The target is a vertebrate protein containing an LRRNT domain, the N-terminal cap of a leucine-rich repeat array. Its site consists of an exposed β-strand, the neighbouring strands and loops, and a short hydrophobic stretch of helix. The binder is a 64-residue miniprotein.

Target sequence: MSVTVSQCCRCEANVVDCSNLRLTKFPQHLPASTTELRLNNNDISVLEATGVFKTLSQLKKINLSNNKISEIEDGVFEGAGSVMELHLTANHLDSVRGTMFRGMGGVRMLMLRNNRISCIHNGSFTGLTNVRLLSLYDNQLHTIMPGAFDTLPHLSTL

Starting binder: MKKTIIINGKEFEIEKVSDLEDAIKKSSDDPFIIIFSTKKGVFILIKYRSPDGKKEKKTYRLKR

Folding the sequences together gives this model.
Amino acid sequence: MSVTVSQCCRCEANVVDCSNLRLTKFPQHLPASTTELRLNNNDISVLEATGVFKTLSQLKKINLSNNKISEIEDGVFEGAGSVMELHLTANHLDSVRGTMFRGMGGVRMLMLRNNRISCIHNGSFTGLTNVRLLSLYDNQLHTIMPGAFDTLPHLSTL
Amino acid sequence: MKKTIIINGKEFEIEKVSDLEDAIKKSSDDPFIIIFSTKKGVFILIKYRSPDGKKEKKTYRLKR
Repeated sequence: MSVTVSQCCRCEANVVDCSNLRLTKFPQHLPASTTELRLNNNDISVLEATGVFKTLSQLKKINLSNNKISEIEDGVFEGAGSVMELHLTANHLDSVRGTMFRGMGGVRMLMLRNNRISCIHNGSFTGLTNVRLLSLYDNQLHTIMPGAFDTLPHLSTL
Repeated sequence: MKKTIIINGKEFEIEKVSDLEDAIKKSSDDPFIIIFSTKKGVFILIKYRSPDGKKEKKTYRLKR
């Protein structure tokens, strides 16, 4: 447990604001009542699969914009089914794997603006059945497989 | 770059990507919107279900 990291974040009205703290790691011991997690403008480079979201059943919004994220481990988002908005704008992602967002079946807004993504393949967004807005603006896209977006969202469930 | 787009029959004026995000929040329906950019421009793909239940798809191109 890093008591120092948890004591540096400002907590108000179920918003945990850890922005602009030069964090290199995802914080530990987040309150279970957290509805919004602000981690924008830090130095996180890898999202590690630690199971942190399994206790955060009220979490609706995650802001990871303006970090240095180049890798998201499979399973990072297990337990994050309540999350509706994931902001990954201005990071260093170069691809979208179909397993990358596993656990986020409830997400409605996925912001991948200003990354380095060059290709979108069939299956890249598998399981994201509630996405309403997907932004890949300001990436390096040169290949989008035919049908790559047809799984977003799954229309037969309306 | 300034473009008028149609979301579920309503017109929205889009000057930048944040304008589109605001337009989505004002929509009474829940459409499927994808925004992406290539060297040839900014593209907006809208997928939605019409009132008669049919799946519909519209693509808009904004010049860079």

In the starting design, which is the first template, binder strand 3 pairs with the target backbone at R132, L134 and L136, while binder helix 1 lies against target L133 and Y137. Below, residues numbered up to 64 belong to the binder and higher numbers to the target. All structures, and all judgements of whether binding rises, falls or holds, are computed rather than measured.

## Variant 1: I33->V

I33, in strand 3, makes backbone hydrogen bonds with target R132 and L134 and rests against L133. The I33->V variant is predicted to associate more readily than the template, and replaces it. V33 keeps the same contacts, so these do not explain the gain, although valine is well suited to a β-strand.

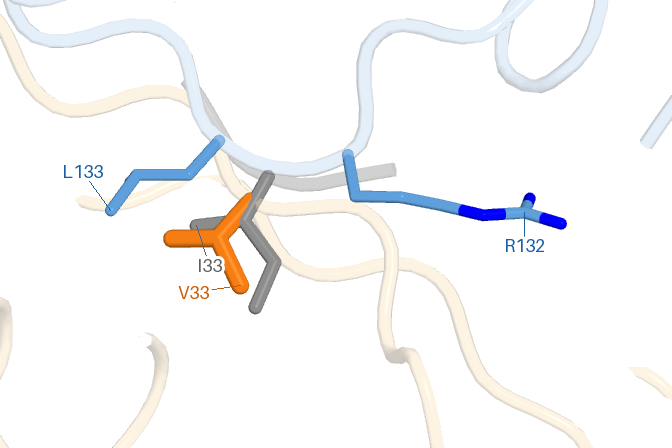
I33->V beside target R132 and L133, with the old side chain gray, the new one orange and the target's residues blue. Throughout, dashed lines are the polar contacts of just the one model drawn; some don't hold up in repeat predictions, and the text doesn't count them.

## Variant 2: F32->L

F32, in strand 3, lies among target V131, L152, H154 and L155. The modelled complex with F32->L is about as tight as before, and the template stands. L32 keeps V131 and L152 but trades the others for R132 and P153, while binder I34 reaches L152. This hydrophobic patch apparently needs no aromatic ring.

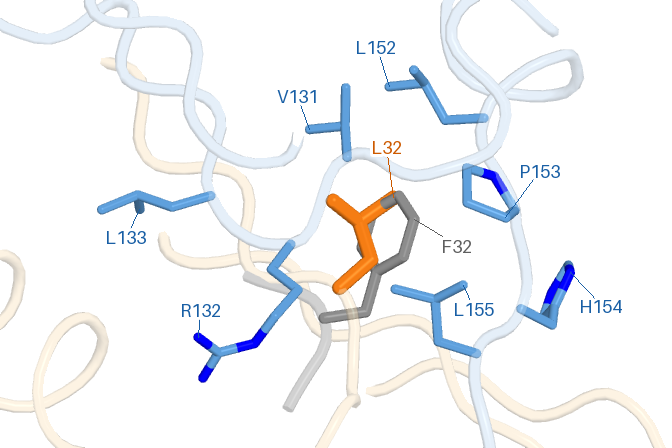
F32->L with target V131 to L133 and L152 to L155.

## Variant 3: K25->M, P31->L

K25, in helix 1, leans on target M109, and loop residue P31 grazes R132. With both mutations in place, predicted binding is far stronger, and this becomes the template.

M25 and L31 keep those partners, but binder S27 and D29 gain backbone hydrogen bonds to R132, while D30 loses a salt bridge with R108. Methionine may suit the nonpolar M109 better than lysine, and removing proline may free the loop to settle. Neither mutation can be credited separately.

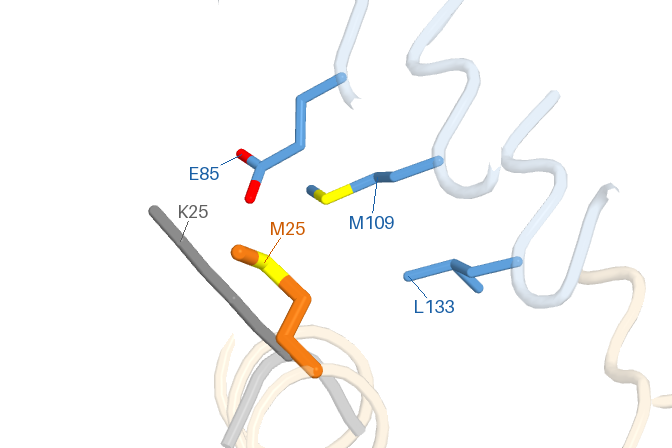
K25->M near target E85, M109 and L133.

## Variant 4: S18->E, I24->V

In helix 1, S18 just reaches target R113 and I24 rests on L133. Grafting S18->E and I24->V onto the template loosens its predicted grip. E18 forms a salt bridge with R113, but V24 shifts to R132, and binder I35 also leaves L133 as M25 moves in. Poorer packing around L133 may outweigh the new charge pair.

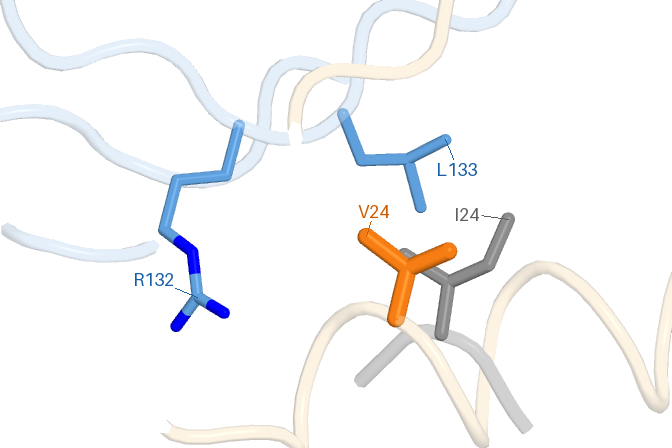
I24->V beside target R132 and L133.

## Variant 5: S18->Y, F32->Q, S37->W

S18 skirts target R113, and F32 sits against V131, R132, L152 and P153. S37, in strand 3, touches Y137 and hydrogen-bonds to the backbone of D138. Checked in silico, the three mutations look like a severe downgrade. No reliable bound structure emerges, so causes are conjectural: glutamine is polar for a hydrophobic patch, and either new ring could crowd the interface.

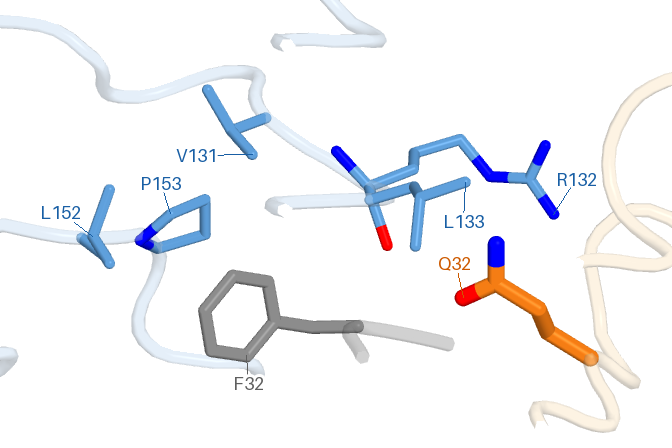
F32->Q laid onto the template's pose, with target V131, R132, L133, L152 and P153.

## Variant 6: S18->E, K47->A

S18 lies at the edge of target R113, and K47, in strand 4, lies along L155. With S18->E and K47->A engineered in, the target is expected to find the binder a far looser partner. E18 again pairs with R113, while A47 contacts L158 instead of L155. Losing lysine's long side chain may unsettle this edge, though the two effects are not separated here.

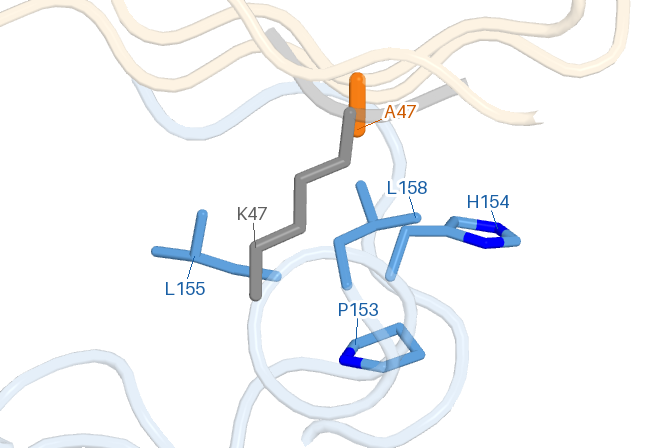
K47->A with target P153, H154, L155 and L158.

## Variant 7: F32->V, I35->F, S37->R

All three positions lie in strand 3. F32 covers the patch around target L152, I35 touches L133 and pairs with the backbone of L134 and L136, and S37 meets Y137 and D138. The variant is predicted to associate far less readily than the template. Its bound arrangement is too uncertain to interpret, but shrinking one side chain and enlarging two may spoil the fit of the pairing strand.

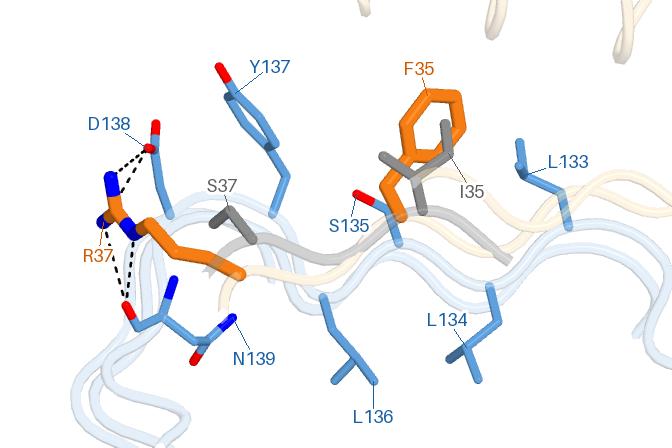
I35->F and S37->R along target L133 to N139.

## Variant 8: K2->R, F32->L, K55->I

K2, in a loop, has no lasting target contact. F32 meets target V131, R132, L152 and P153, and K55, in strand 5, touches L155 and S156. The modelled complex is tighter with these mutations, and all three are carried forward.

R2 stays clear of the target, L32 keeps the same partners, and I55 retains only L155. Binder I34 gains L152, and K47 hydrogen-bonds to the backbone of P153. F32->L alone was neutral on an earlier template, so a nonpolar isoleucine against L155 is a plausible but unproven contributor.

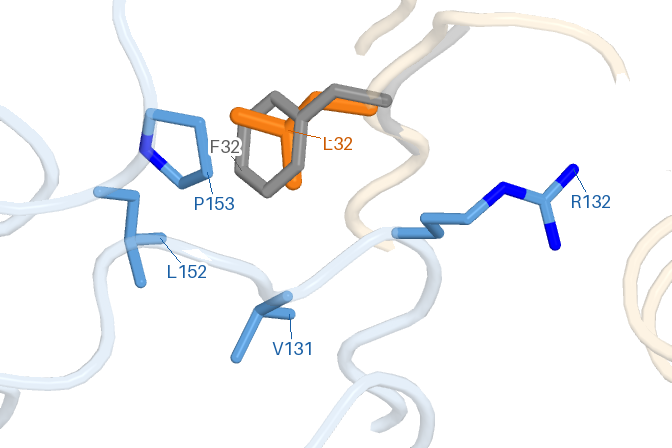
F32->L among target V131, R132, L152 and P153.

## Variant 9: K47->A

K47 now hydrogen-bonds to the backbone of target P153 and leans on H154. With K47->A alone, predicted binding is far weaker. A47 touches H154 and L155 but cannot supply the side-chain hydrogen bond, and binder R49 loses its own bond to the L155 backbone. Lysine's reach and amino group appear to help secure this loop.

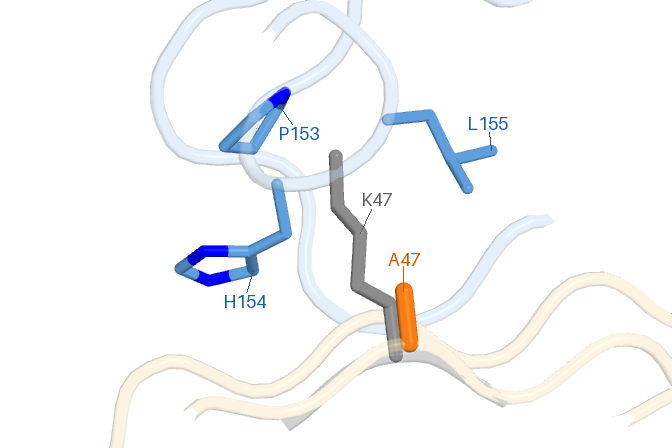
K47->A beside target P153, H154 and L155.

## Variant 10: I34->L

I34, in strand 3, nestles against target L134, F149 and L152. Grafting I34->L onto the template weakens its computed grip. L34 loses L152, and binder L45 parts from F149. The two side chains are isomers, so shape probably matters here as well as hydrophobicity.

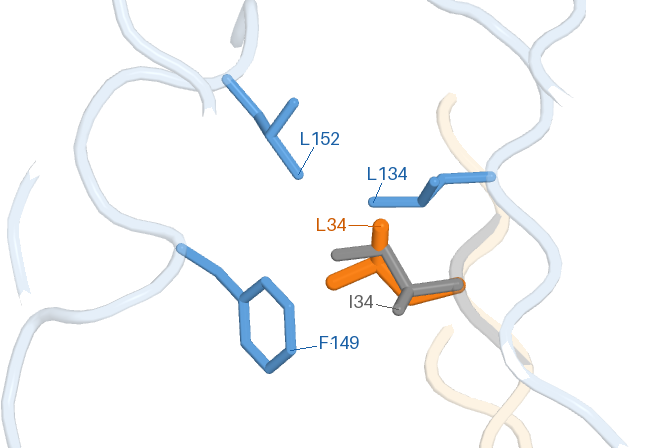
I34->L with target L134, F149 and L152.

## Variant 11: F36->V, I55->V

F36, in strand 3, spans target L136, L141, I144 and F149, while I55 touches L155. In silico, the pair of mutations looks like a downgrade. V36 keeps only L141 and F149, and V55 has no persistent target contact. Either shortened side chain could leave hydrophobic surface uncovered.

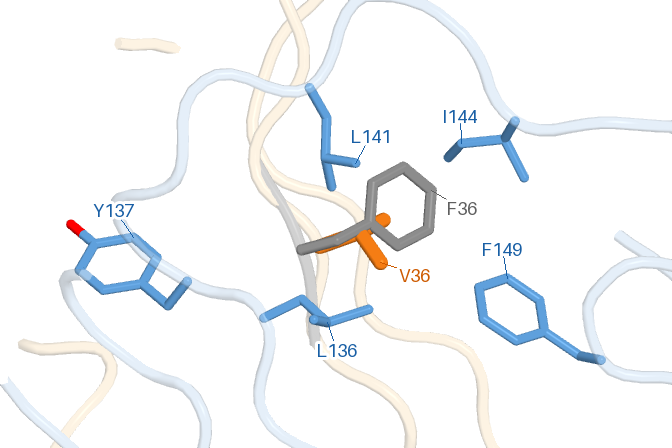
F36->V among target L136, Y137, L141, I144 and F149.

## Variant 12: V17->I, L31->W

V17, in helix 1, rests on target Y137, and L31 brushes V131, R132 and L155. With V17->I and L31->W, the target is expected to gain a tighter partner, and both enter the template. I17 stays on Y137, which binder I35 now also reaches, while W31 only skims R132 and L155. Fuller packing around the tyrosine may help, but tryptophan could contribute too.

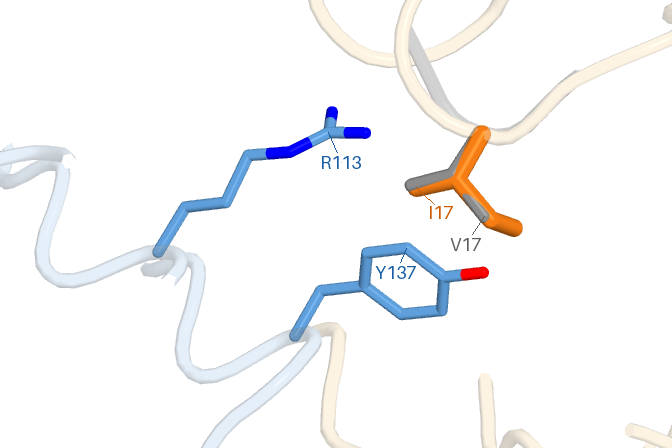
V17->I with target R113 and Y137.

## Variant 13: F12->Y, S18->E, W31->L

F12, in strand 2, makes no regular target contact, S18 grazes target R113, and W31 skims R132 and L155. The variant is predicted to associate less readily than the template. Y12 remains off the interface and L31 only brushes R132. E18 pairs with R113 as binder E21 loses that salt bridge, so the new glutamate may merely displace an existing one. Losing the tryptophan may also matter.

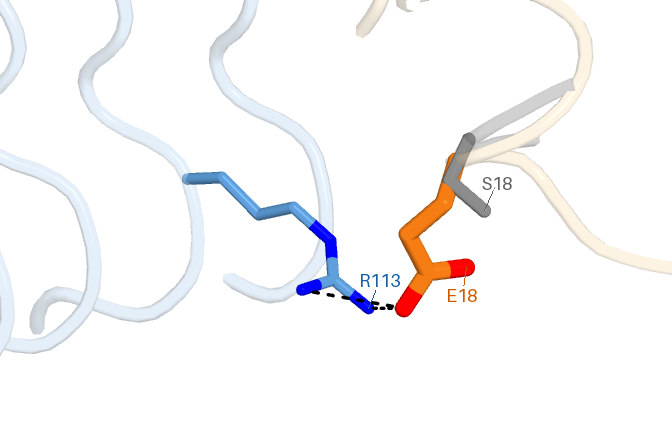
S18->E beside target R113.

## Variant 14: D30->V

Loop residue D30 lightly touches target L155 and S156. The modelled complex with D30->V is far looser than the template's. V30 makes a backbone hydrogen bond to R132, but binder D29 loses its own, and E21 loses its links to R113 and S135. Aspartate may support a loop shape that positions helix 1.

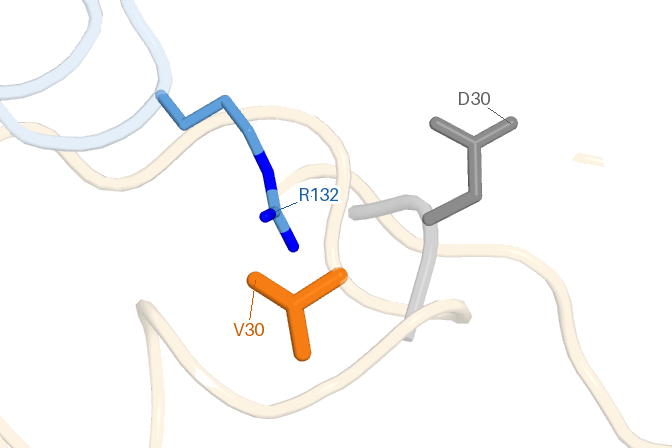
D30->V near target R132, with the old binder laid onto the new pose.

## Variant 15: I24->V, K47->A

I24 rests on target L133 and makes a backbone hydrogen bond to R132, while K47 bonds to the P153 backbone and lies along L155. With both shortened, predicted binding is weaker. V24 only brushes its former partners. A47 keeps L155 but loses the P153 bond, and binder R49 and I55 let go of L155. Both truncations probably cost something.

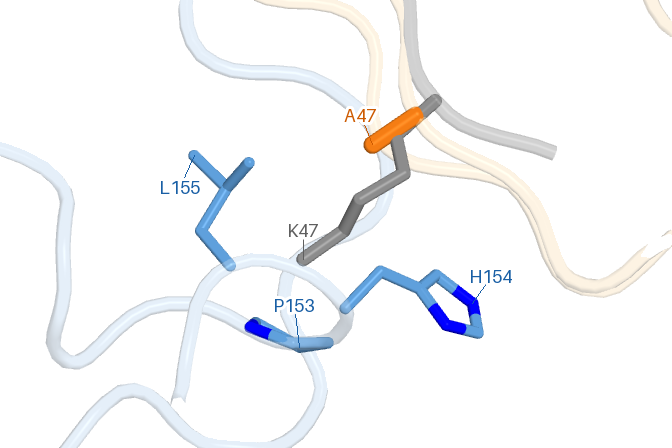
K47->A near target P153, H154 and L155.

## Variant 16: F43->Y

F43, in strand 4, has no sustained contact with the target. Grafting on F43->Y leaves the predicted grip about the same, and the template is retained. Y43 is likewise uninvolved, so the added hydroxyl presumably has little to act on.

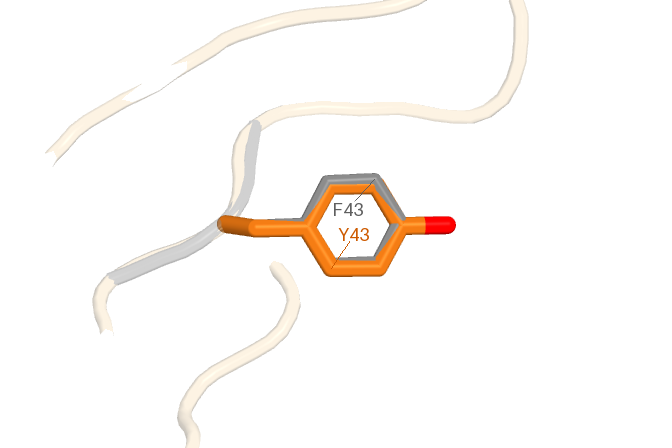
F43->Y, with no target residue close enough to be drawn.

## Variant 17: S18->E, K47->A

S18 still grazes target R113, and K47 engages P153 and L155. Checked in silico on the current template, this pair looks like a downgrade. E18 forms its salt bridge, but A47 only skims H154, and binder R49 and I55 again lose L155. The added charge pair does not seem to compensate for the missing lysine.

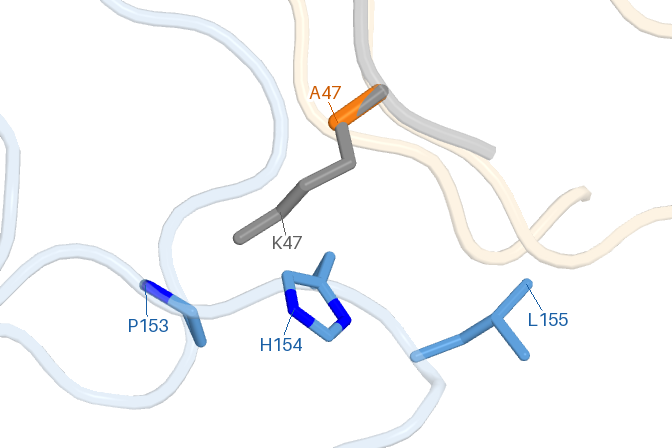
K47->A with target P153 to L155.

## Variant 18: D19->E

D19, in helix 1, makes no consistent target contact. With D19->E engineered in, the target is expected to find a far looser partner. E19 is also off the interface, yet binder I24 loses L133, and L32 and K47 lose P153. The contacts do not reveal why, although an indirect shift in the binder's fold is possible.

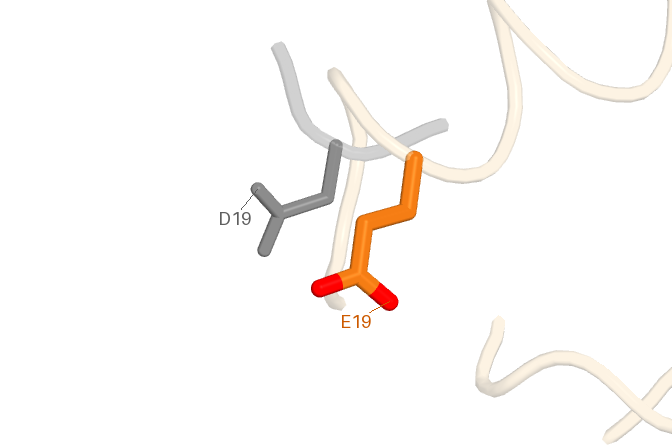
D19->E, with no target residue near enough to be shown.

## What the target asks of a binder

The best design is variant 12, predicted to bind far better than the start and modelled with a confident interface. Relative to the start, it carries K2->R, V17->I, K25->M, P31->W, F32->L, I33->V and K55->I.

Final binder: MRKTIIINGKEFEIEKISDLEDAIMKSSDDWLVIIFSTKKGVFILIKYRSPDGKIEKKTYRLKR

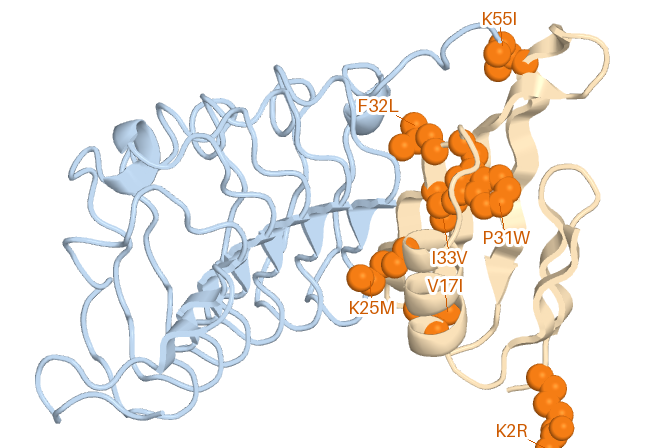
The final complex, with the target pale blue, the binder pale orange and the side chains that differ from the start as orange spheres.

The predictions favor a binder strand that pairs with the backbone of target R132, L134 and L136 and presents well-fitted hydrophobic side chains. That means leucine or phenylalanine at 32, valine at 33, and isoleucine at 34 and 35. The best design also keeps phenylalanine at 36, against target L136, L141, I144 and F149, and a small serine at 37 beside D138.

On one flank, the favored helix sets nonpolar I17, I24 and M25 against target Y137, L133 and M109, with E21 engaging R113 and S135. The following loop offers backbone hydrogen bonds to R132. On the other flank, binder K47 and R49 bond to the backbone between target P153 and S156, and I55 covers L155.

The predictions most clearly disfavor alanine at 47, leucine at 34, valine at 30 and glutamate at 19, the last two despite those positions having little or no target contact in the template. Combinations that shorten I24 or F36, enlarge S37, or add glutamate at 18 also fare worse, although those mutations are never isolated. A new salt bridge is therefore no assurance of better predicted binding, and the models favor preserving the existing packing and hydrogen bonds.